The target was a bacterial ABM domain-containing protein. Its site comprised neighbouring strands, the end of a helix and nearby loops, offering a binder both side chains and exposed backbone.

Target sequence: MYGLIGRMIATEGRREELMAILKESAGGRMPGCHIYIVARCKEHPDGIWVTEVWDSPESHKASLELTAVQDAIAQARPLIAGFDNRFETEPVGGIGL

Starting minibinder, 84 residues: GGGSSAAAERNFREFVDWQRDNLDYLVAEHRKRKGPSPKVDALAAELTRMLDRAEAKLDETGDLDAAFRIYSKAVEASSRIMNQ

Backbone model:
């Protein structure tokens, strides 16, 4: 399995709006996705932590071609100030997997 | 080893490149909403220089943590562009 833990920084004051877009786009199952969690960063008011687990790096990359994902990216783009952390992991199991 | 360190450096340079493009996008978006702004142009130029310094820190020292700290400050400050 292939894991990602990343932090997105929203445009100041727009975190809840950005989170709503991210949550809606993940509402359906994405092929090869096991976990997709969007969480408020408690240390930064504009920070959003996203935790993902996929079958493979390839299944994650393929998700970027999905129309729903592309639509979410287009809606989110003016609300994204940047990404300032990314950790790749190799999940070995756990509750919910 | 150097394998995970090499992958981390490649990811860092990709983040910096993406953020350069994102700064251009945010400046253009601000201009659409509020018109030309010398203050936003000056902020964007400063943030671009910070991104350049972050890569230079990595190139000159190999210290990814120090480079990432400079990069993170530029990202955090980019959050203010749209509210200028």
């Amino acid at each position: 399995m292939y894991g990602l833990i990343g932090r997105m920084i929203a445009t100041e004051g727009r975190r809840e709006e950005l989170m709503a877009i991210l949550k809606e786009s993940a509402g359906g199952r994405m092929p090869g996705c096991h976990i997709y969690i969007v969480a408020r960063c408690k240390e930064h008011p504009d920070g959003i932590w996203v935790t993902e687990v996929w079958d493979s790096p390839e299944s994650h990359k393929a998700s970027l071609e999905l129309t729903a994902v592309q639509d979410a990216i287009a809606q989110a783009r003016p609300l994204i100030a940047g990404f300032d952390n990314r950790f790749e992991t190799e999940p070995v199991g756990g509750i919910g997997l | 080893g150097g394998g995970s360190s090499a992958a981390a450096e490649r990811n860092f340079r990709e983040f910096v490149d993406w953020q350069r493009d994102n700064l251009d996008y945010l400046v253009a978006e601000h201009r659409k909403r509020k018109g030309p702004s010398p203050k936003v142009d000056a902020l964007a130029a400063e943030l671009t220089r910070m991104l350049d310094r972050a890569e230079a820190k990595l190139d000159e020292t190999g210290d990814l943590d120090a480079a990432f700290r400079i990069y993170s400050k530029a990202v955090e400050a980019s959050s203010r562009i749209m509210n200028q």

The binder initially faced this site with helices 1 and 3, mainly along target Arg77 to Arg86 and target Ile9 to Glu12. All structures and effects were computed predictions, and nothing was measured in a laboratory. Each mutant was made from and compared with the best design so far, called the reference. Residues belong to the binder unless marked as the target's.

Ser79→Arg gave a better predicted binder. On helix 3, serine had rested against target Thr11 and Glu12. Arginine kept the backbone hydrogen bond to target Glu12, reached target Ile9, His44 and Ala81, and formed salt bridges with target Glu12 and Asp46. Its positive charge probably suited this acidic patch. The mutant became the reference.

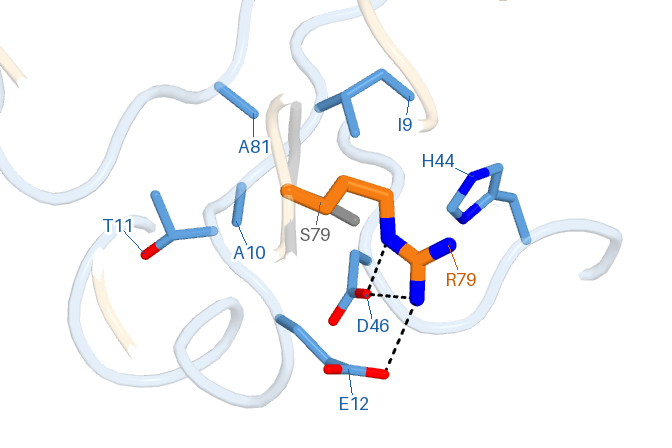
Ser79→Arg beside target Ile9, Thr11, Glu12, His44 and Asp46, with the old side chain gray, the new one orange and target residues blue. In every panel, a dashed line is a polar contact in that particular model; the text follows the consensus of the predictions, so the two can differ.

Leu51→Lys + Val75→Tyr made a far poorer predicted binder, which could not be placed reliably on the target. Leu51, on helix 2, had no stable target contact, whereas Val75, on helix 3, had sat against target Ile9 and Gly82. Tyrosine may have been too bulky there, although lysine could also have disturbed the binder's own packing.

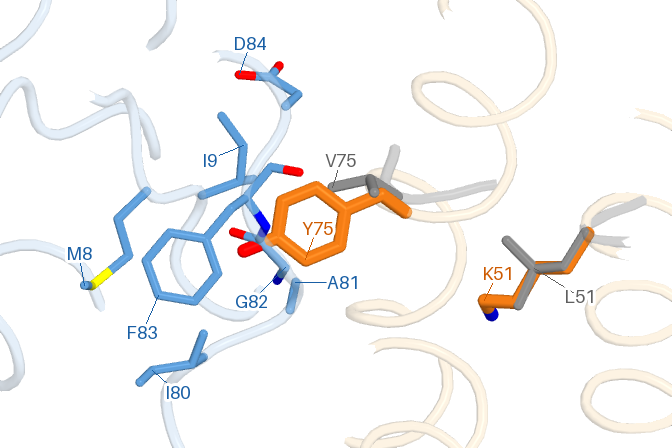
Leu51→Lys + Val75→Tyr overlaid on the reference pose, with target Ile9 and Ile80 to Asp84.

With Tyr71→Lys + Arg80→Lys, both on helix 3, predicted binding was about unchanged. Lys71 preserved the hydrogen bond to the backbone of target Phe83, and Lys80 preserved the salt bridge with target Glu12. Each lysine apparently stood in for its predecessor, and neither swap was kept.

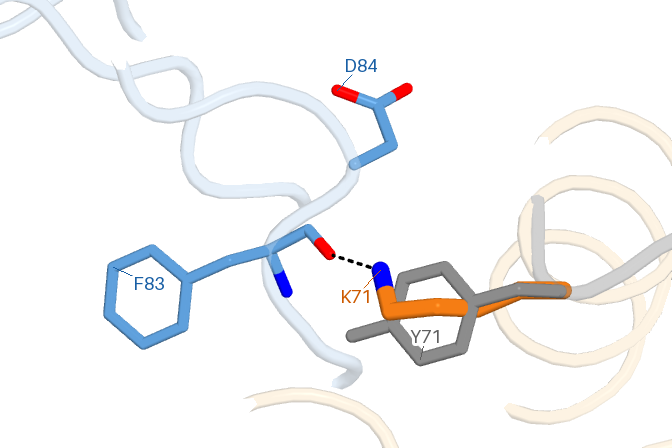
Tyr71→Lys beside target Phe83 and Asp84.

The Arg79→Tyr mutant was a poorer predicted binder. The salt bridges to target Glu12 and Asp46 disappeared, and the binder adopted a different pose, with tyrosine against target Phe83 to Arg86. This suggested that a rigid aromatic ring fitted the original location badly.

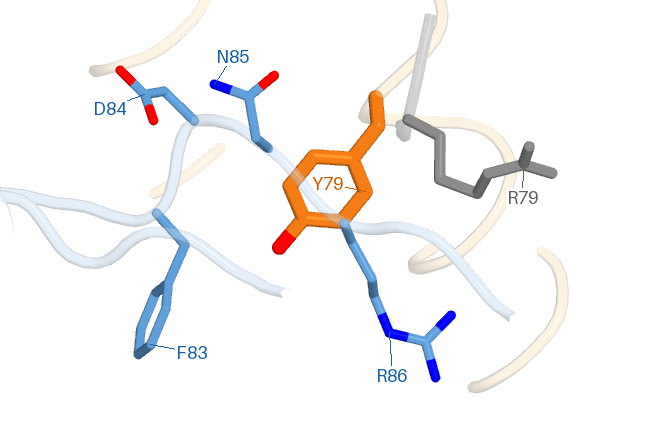
Arg79→Tyr with target Phe83 to Arg86, the reference binder overlaid on the mutant's pose.

Arg33→Gln yielded a comparable predicted binder and was not retained. Arg33, on helix 1, had only grazed target Pro78, and glutamine made no lasting contact, so that peripheral touch seemed dispensable.

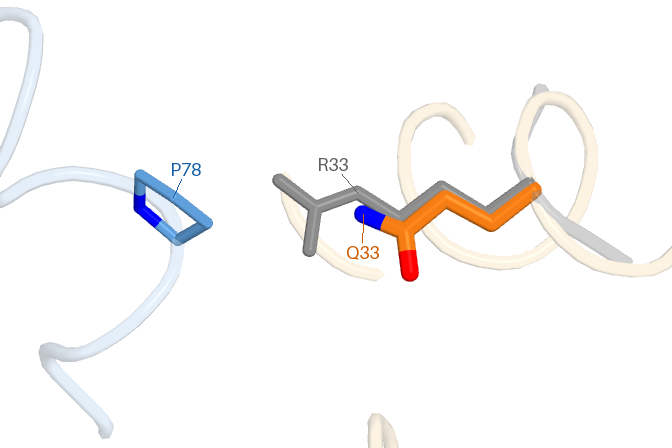
Arg33→Gln near target Pro78.

Arg33→Trp produced a poorer predicted binder. Like glutamine, tryptophan did not keep the light contact with target Pro78. Because glutamine had been tolerated, the contacts did not explain the decline.

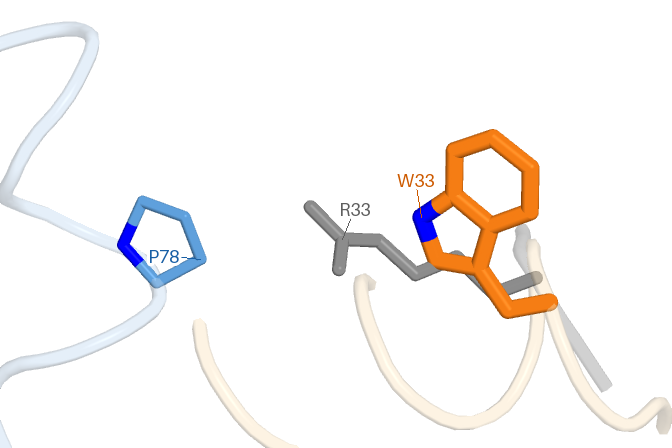
Arg33→Trp near target Pro78.

Gln19→His + Asp65→Ser resulted in a much poorer predicted binder. Gln19, on helix 1, had hydrogen-bonded to the backbone of target Ala81, which histidine scarcely reached. Position 65, on helix 3, had no consistent target contact with either side chain. The lost bond was the likelier cause, although the swaps were not tested separately.

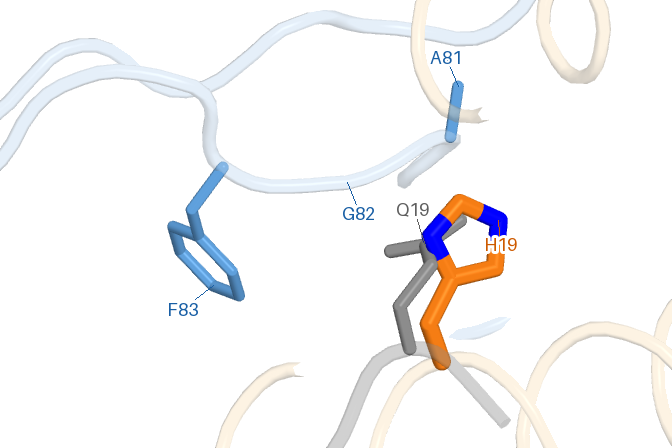
Gln19→His beside target Ala81, Gly82 and Phe83.

Asn22→Tyr + Leu26→Arg was a far poorer predicted binder, with no dependable bound arrangement. On helix 1, Asn22 had hydrogen-bonded to the backbone of target Ile80 and Ala81, while Leu26 had leaned on target Pro78. A large ring in place of the small amide, a charge against the nonpolar proline, or both could have been responsible.

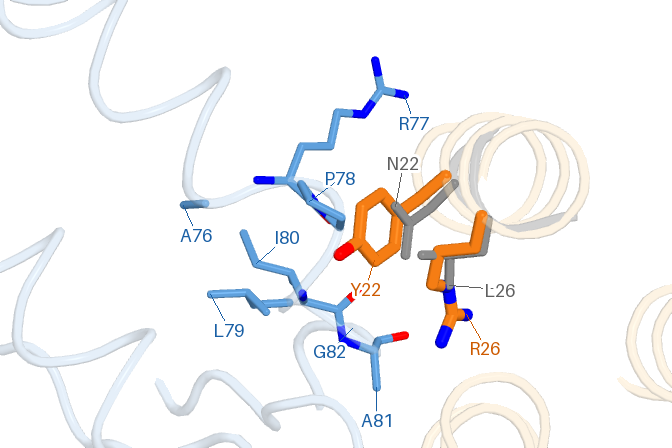
Asn22→Tyr + Leu26→Arg overlaid on the reference pose, with target Ala76 to Gly82.

Asn22→His + Leu43→Tyr led to a better predicted binder. Histidine gave up the hydrogen bond to target Ala81, but kept the one to the backbone of target Ile80 and packed against target Arg77 and Ile80. Neither side chain at position 43, on helix 2, engaged the target steadily. A compact ring able to both pack and hydrogen-bond plausibly helped, though an indirect effect of Tyr43 remained possible. Both swaps joined Arg79 in the reference.

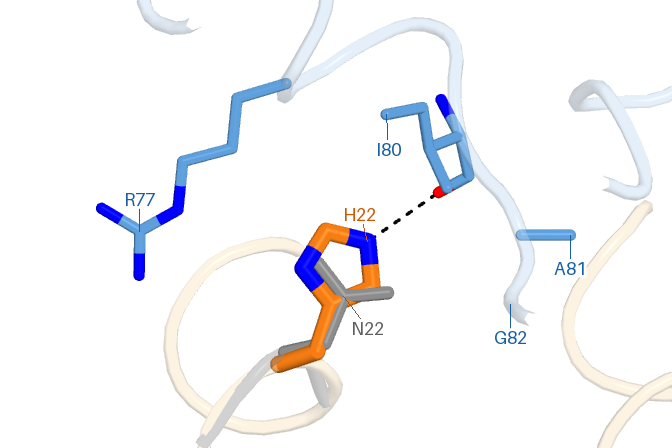
Asn22→His beside target Arg77, Ile80, Ala81 and Gly82.

Phe15→Leu + Arg79→Ala gave a better predicted binder. Leu15, on helix 1, still lay against target Arg86, which gained hydrogen bonds with binder Asn11 and a salt bridge with binder Glu14. Ala79 lost arginine's salt bridges, but nestled against target Thr11 and retained the backbone bond to target Glu12. The smaller side chains may have let the helices settle more favourably, although neither swap could be credited alone. In this combination, the salt bridges at position 79 were evidently not essential. Both swaps were carried forward.

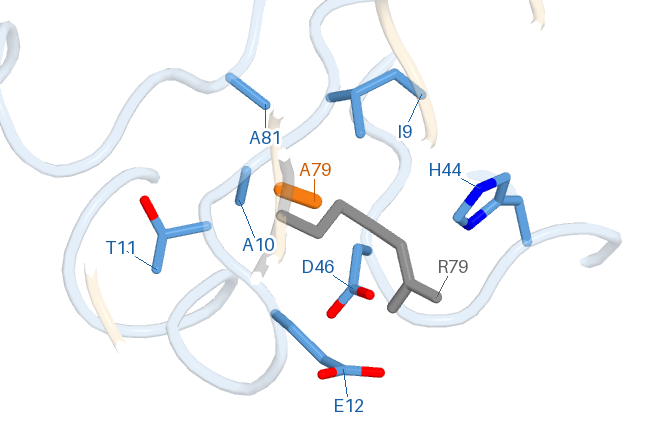
Arg79→Ala beside target Ile9, Thr11, Glu12, His44 and Asp46.

Ser78→Leu made the design a far poorer predicted binder. Serine, on helix 3, had fitted against target Ala81, which leucine hardly touched. Some contacts appeared elsewhere, but the salt bridge from Glu14 to target Arg86 was lost. The larger side chain probably disturbed a close fit.

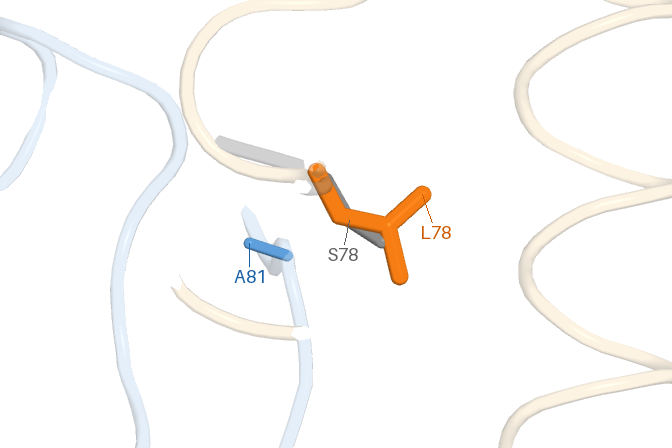
Ser78→Leu beside target Ala81.

With Val75→Asp, the design became a much poorer predicted binder and had no reliable pose. Valine had contacted target Ile9, Gly82, Phe83 and Asp84. Aspartate would have put a negative charge on a largely nonpolar patch next to target Asp84. Together with the earlier tyrosine mutant, this pointed to a need for a compact hydrophobic residue.

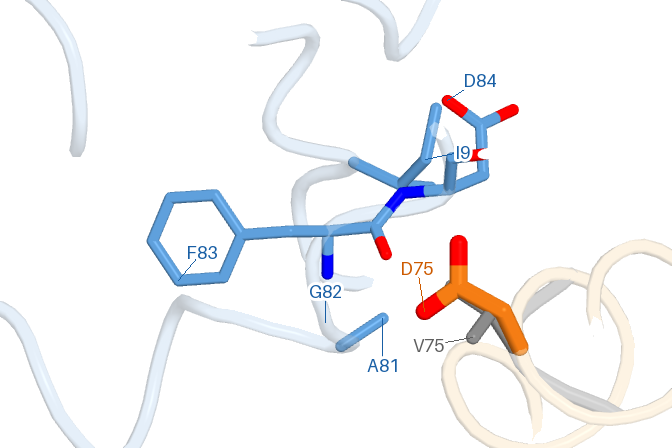
Val75→Asp overlaid on the reference pose, with target Ile9 and Ala81 to Asp84.

Trp18→Leu + Phe68→Asp yielded a far poorer predicted binder. Trp18, on helix 1, had packed against target Phe83, a contact leucine did not maintain. Phe68, on helix 3, had brushed target Asp84 and Asn85, whereas aspartate paired with target Lys61. The binder shifted, and Asn11 and Glu14 lost their bonds to target Arg86. Lost aromatic packing or the new charge could have driven the movement.

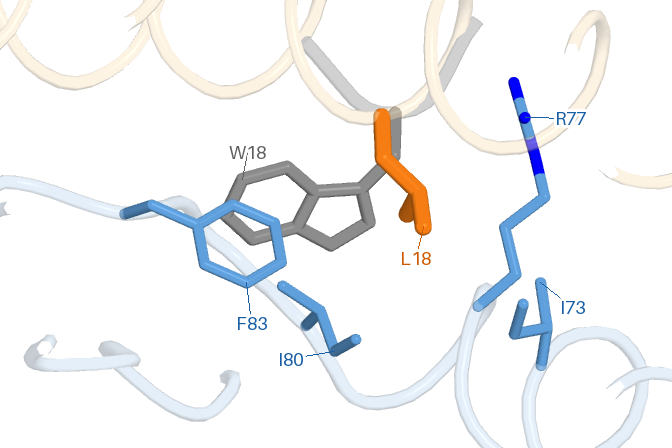
Trp18→Leu with target Ile73, Arg77, Ile80 and Phe83, the reference binder overlaid on the mutant's pose.

The Gln19→Met + His22→Asn mutant was a much poorer predicted binder. Methionine touched target Ala81 but lacked glutamine's hydrogen bond. Asparagine kept the bond to the backbone of target Ile80 without histidine's packing. Both losses may have mattered, consistent with the earlier mutants at these positions.

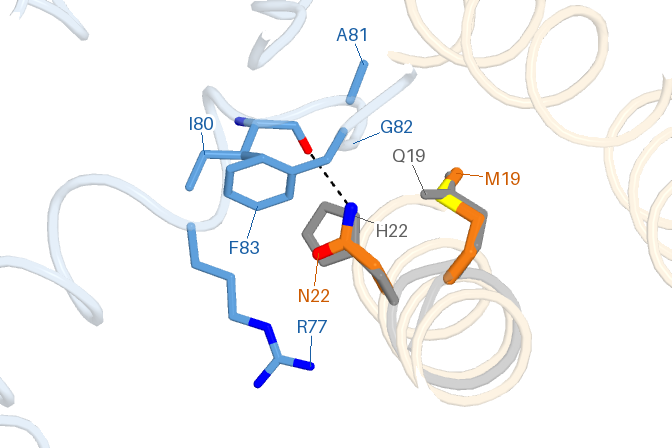
Gln19→Met + His22→Asn beside target Arg77 and Ile80 to Phe83.

His22→Met + Tyr25→Val produced a far poorer predicted binder. Methionine stayed against target Ile80 but lost both the hydrogen bond and the contact with target Arg77. Further along helix 1, valine reached target Arg77 but not target Pro78, whereas tyrosine had spanned both. Nonpolar side chains without rings seemed insufficient here, though each swap's share was unresolved.

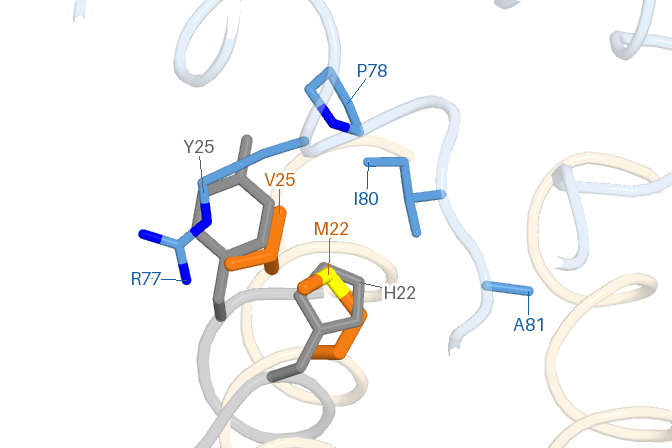
His22→Met + Tyr25→Val beside target Arg77, Pro78, Ile80 and Ala81.

Glu76→His left predicted binding about the same. Glutamate, on helix 3, had only skimmed target His44. Histidine contacted target Ile9 and hydrogen-bonded to target Asp84, while binder Ser72 lost its bond to that aspartate's backbone. These changes may have offset each other, and the swap was not kept.

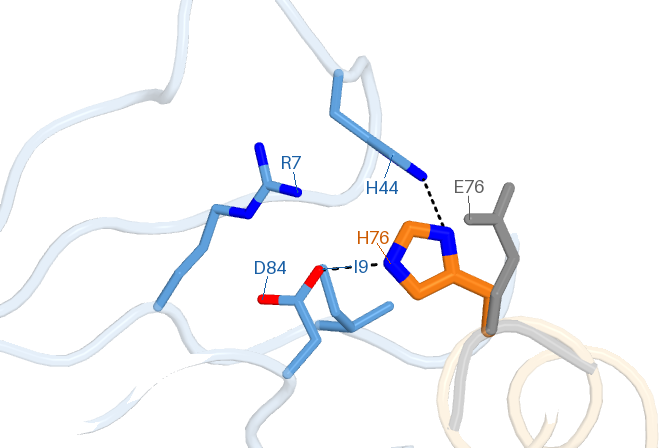
Glu76→His beside target Arg7, Ile9, His44 and Asp84.

The best design overall differed from the start by Phe15→Leu + Asn22→His + Leu43→Tyr + Ser79→Ala. It was a far better predicted binder than the starting design, with a confidently modelled interface.

Final sequence: GGGSSAAAERNFRELVDWQRDHLDYLVAEHRKRKGPSPKVDAYAAELTRMLDRAEAKLDETGDLDAAFRIYSKAVEASARIMNQ

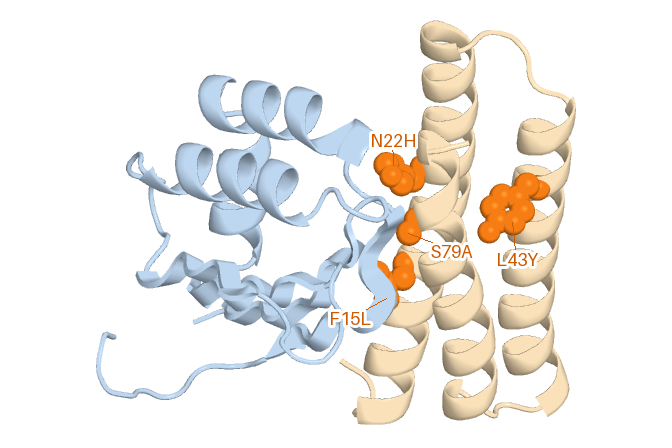
The final complex, with the target pale blue, the binder pale orange and side chains that differ from the start as orange spheres.

Overall, the predictions favoured a binder that hydrogen-bonded to the exposed backbone from target Ile80 to Arg86 and packed closely around it. On helix 1, this meant an amide at Gln19 for target Ala81, a compact hydrogen-bonding ring at His22 for target Arg77 and Ile80, an aromatic Trp18 against target Phe83, and Tyr25 and Leu26 covering target Pro78. Leu15, with polar Asn11 and acidic Glu14, surrounded target Arg86. These preferences rested on paired swaps and modelled contacts, so individual contributions remained inferences.

On helix 3, the predictions favoured a compact hydrophobic Val75 against target Ile9 and Gly82, and a small Ser78 against target Ala81. Position 79 suited either arginine or, alongside Leu15, alanine, both of which preserved the backbone bond to target Glu12. Positions 71, 76 and 80 tolerated the polar replacements tried. The predictions argued against negative charge at 75, added bulk at 78 and probably 75, tyrosine at 79, tryptophan at 33, and swaps that left position 19 or 22 without a hydrogen bond to the target's backbone.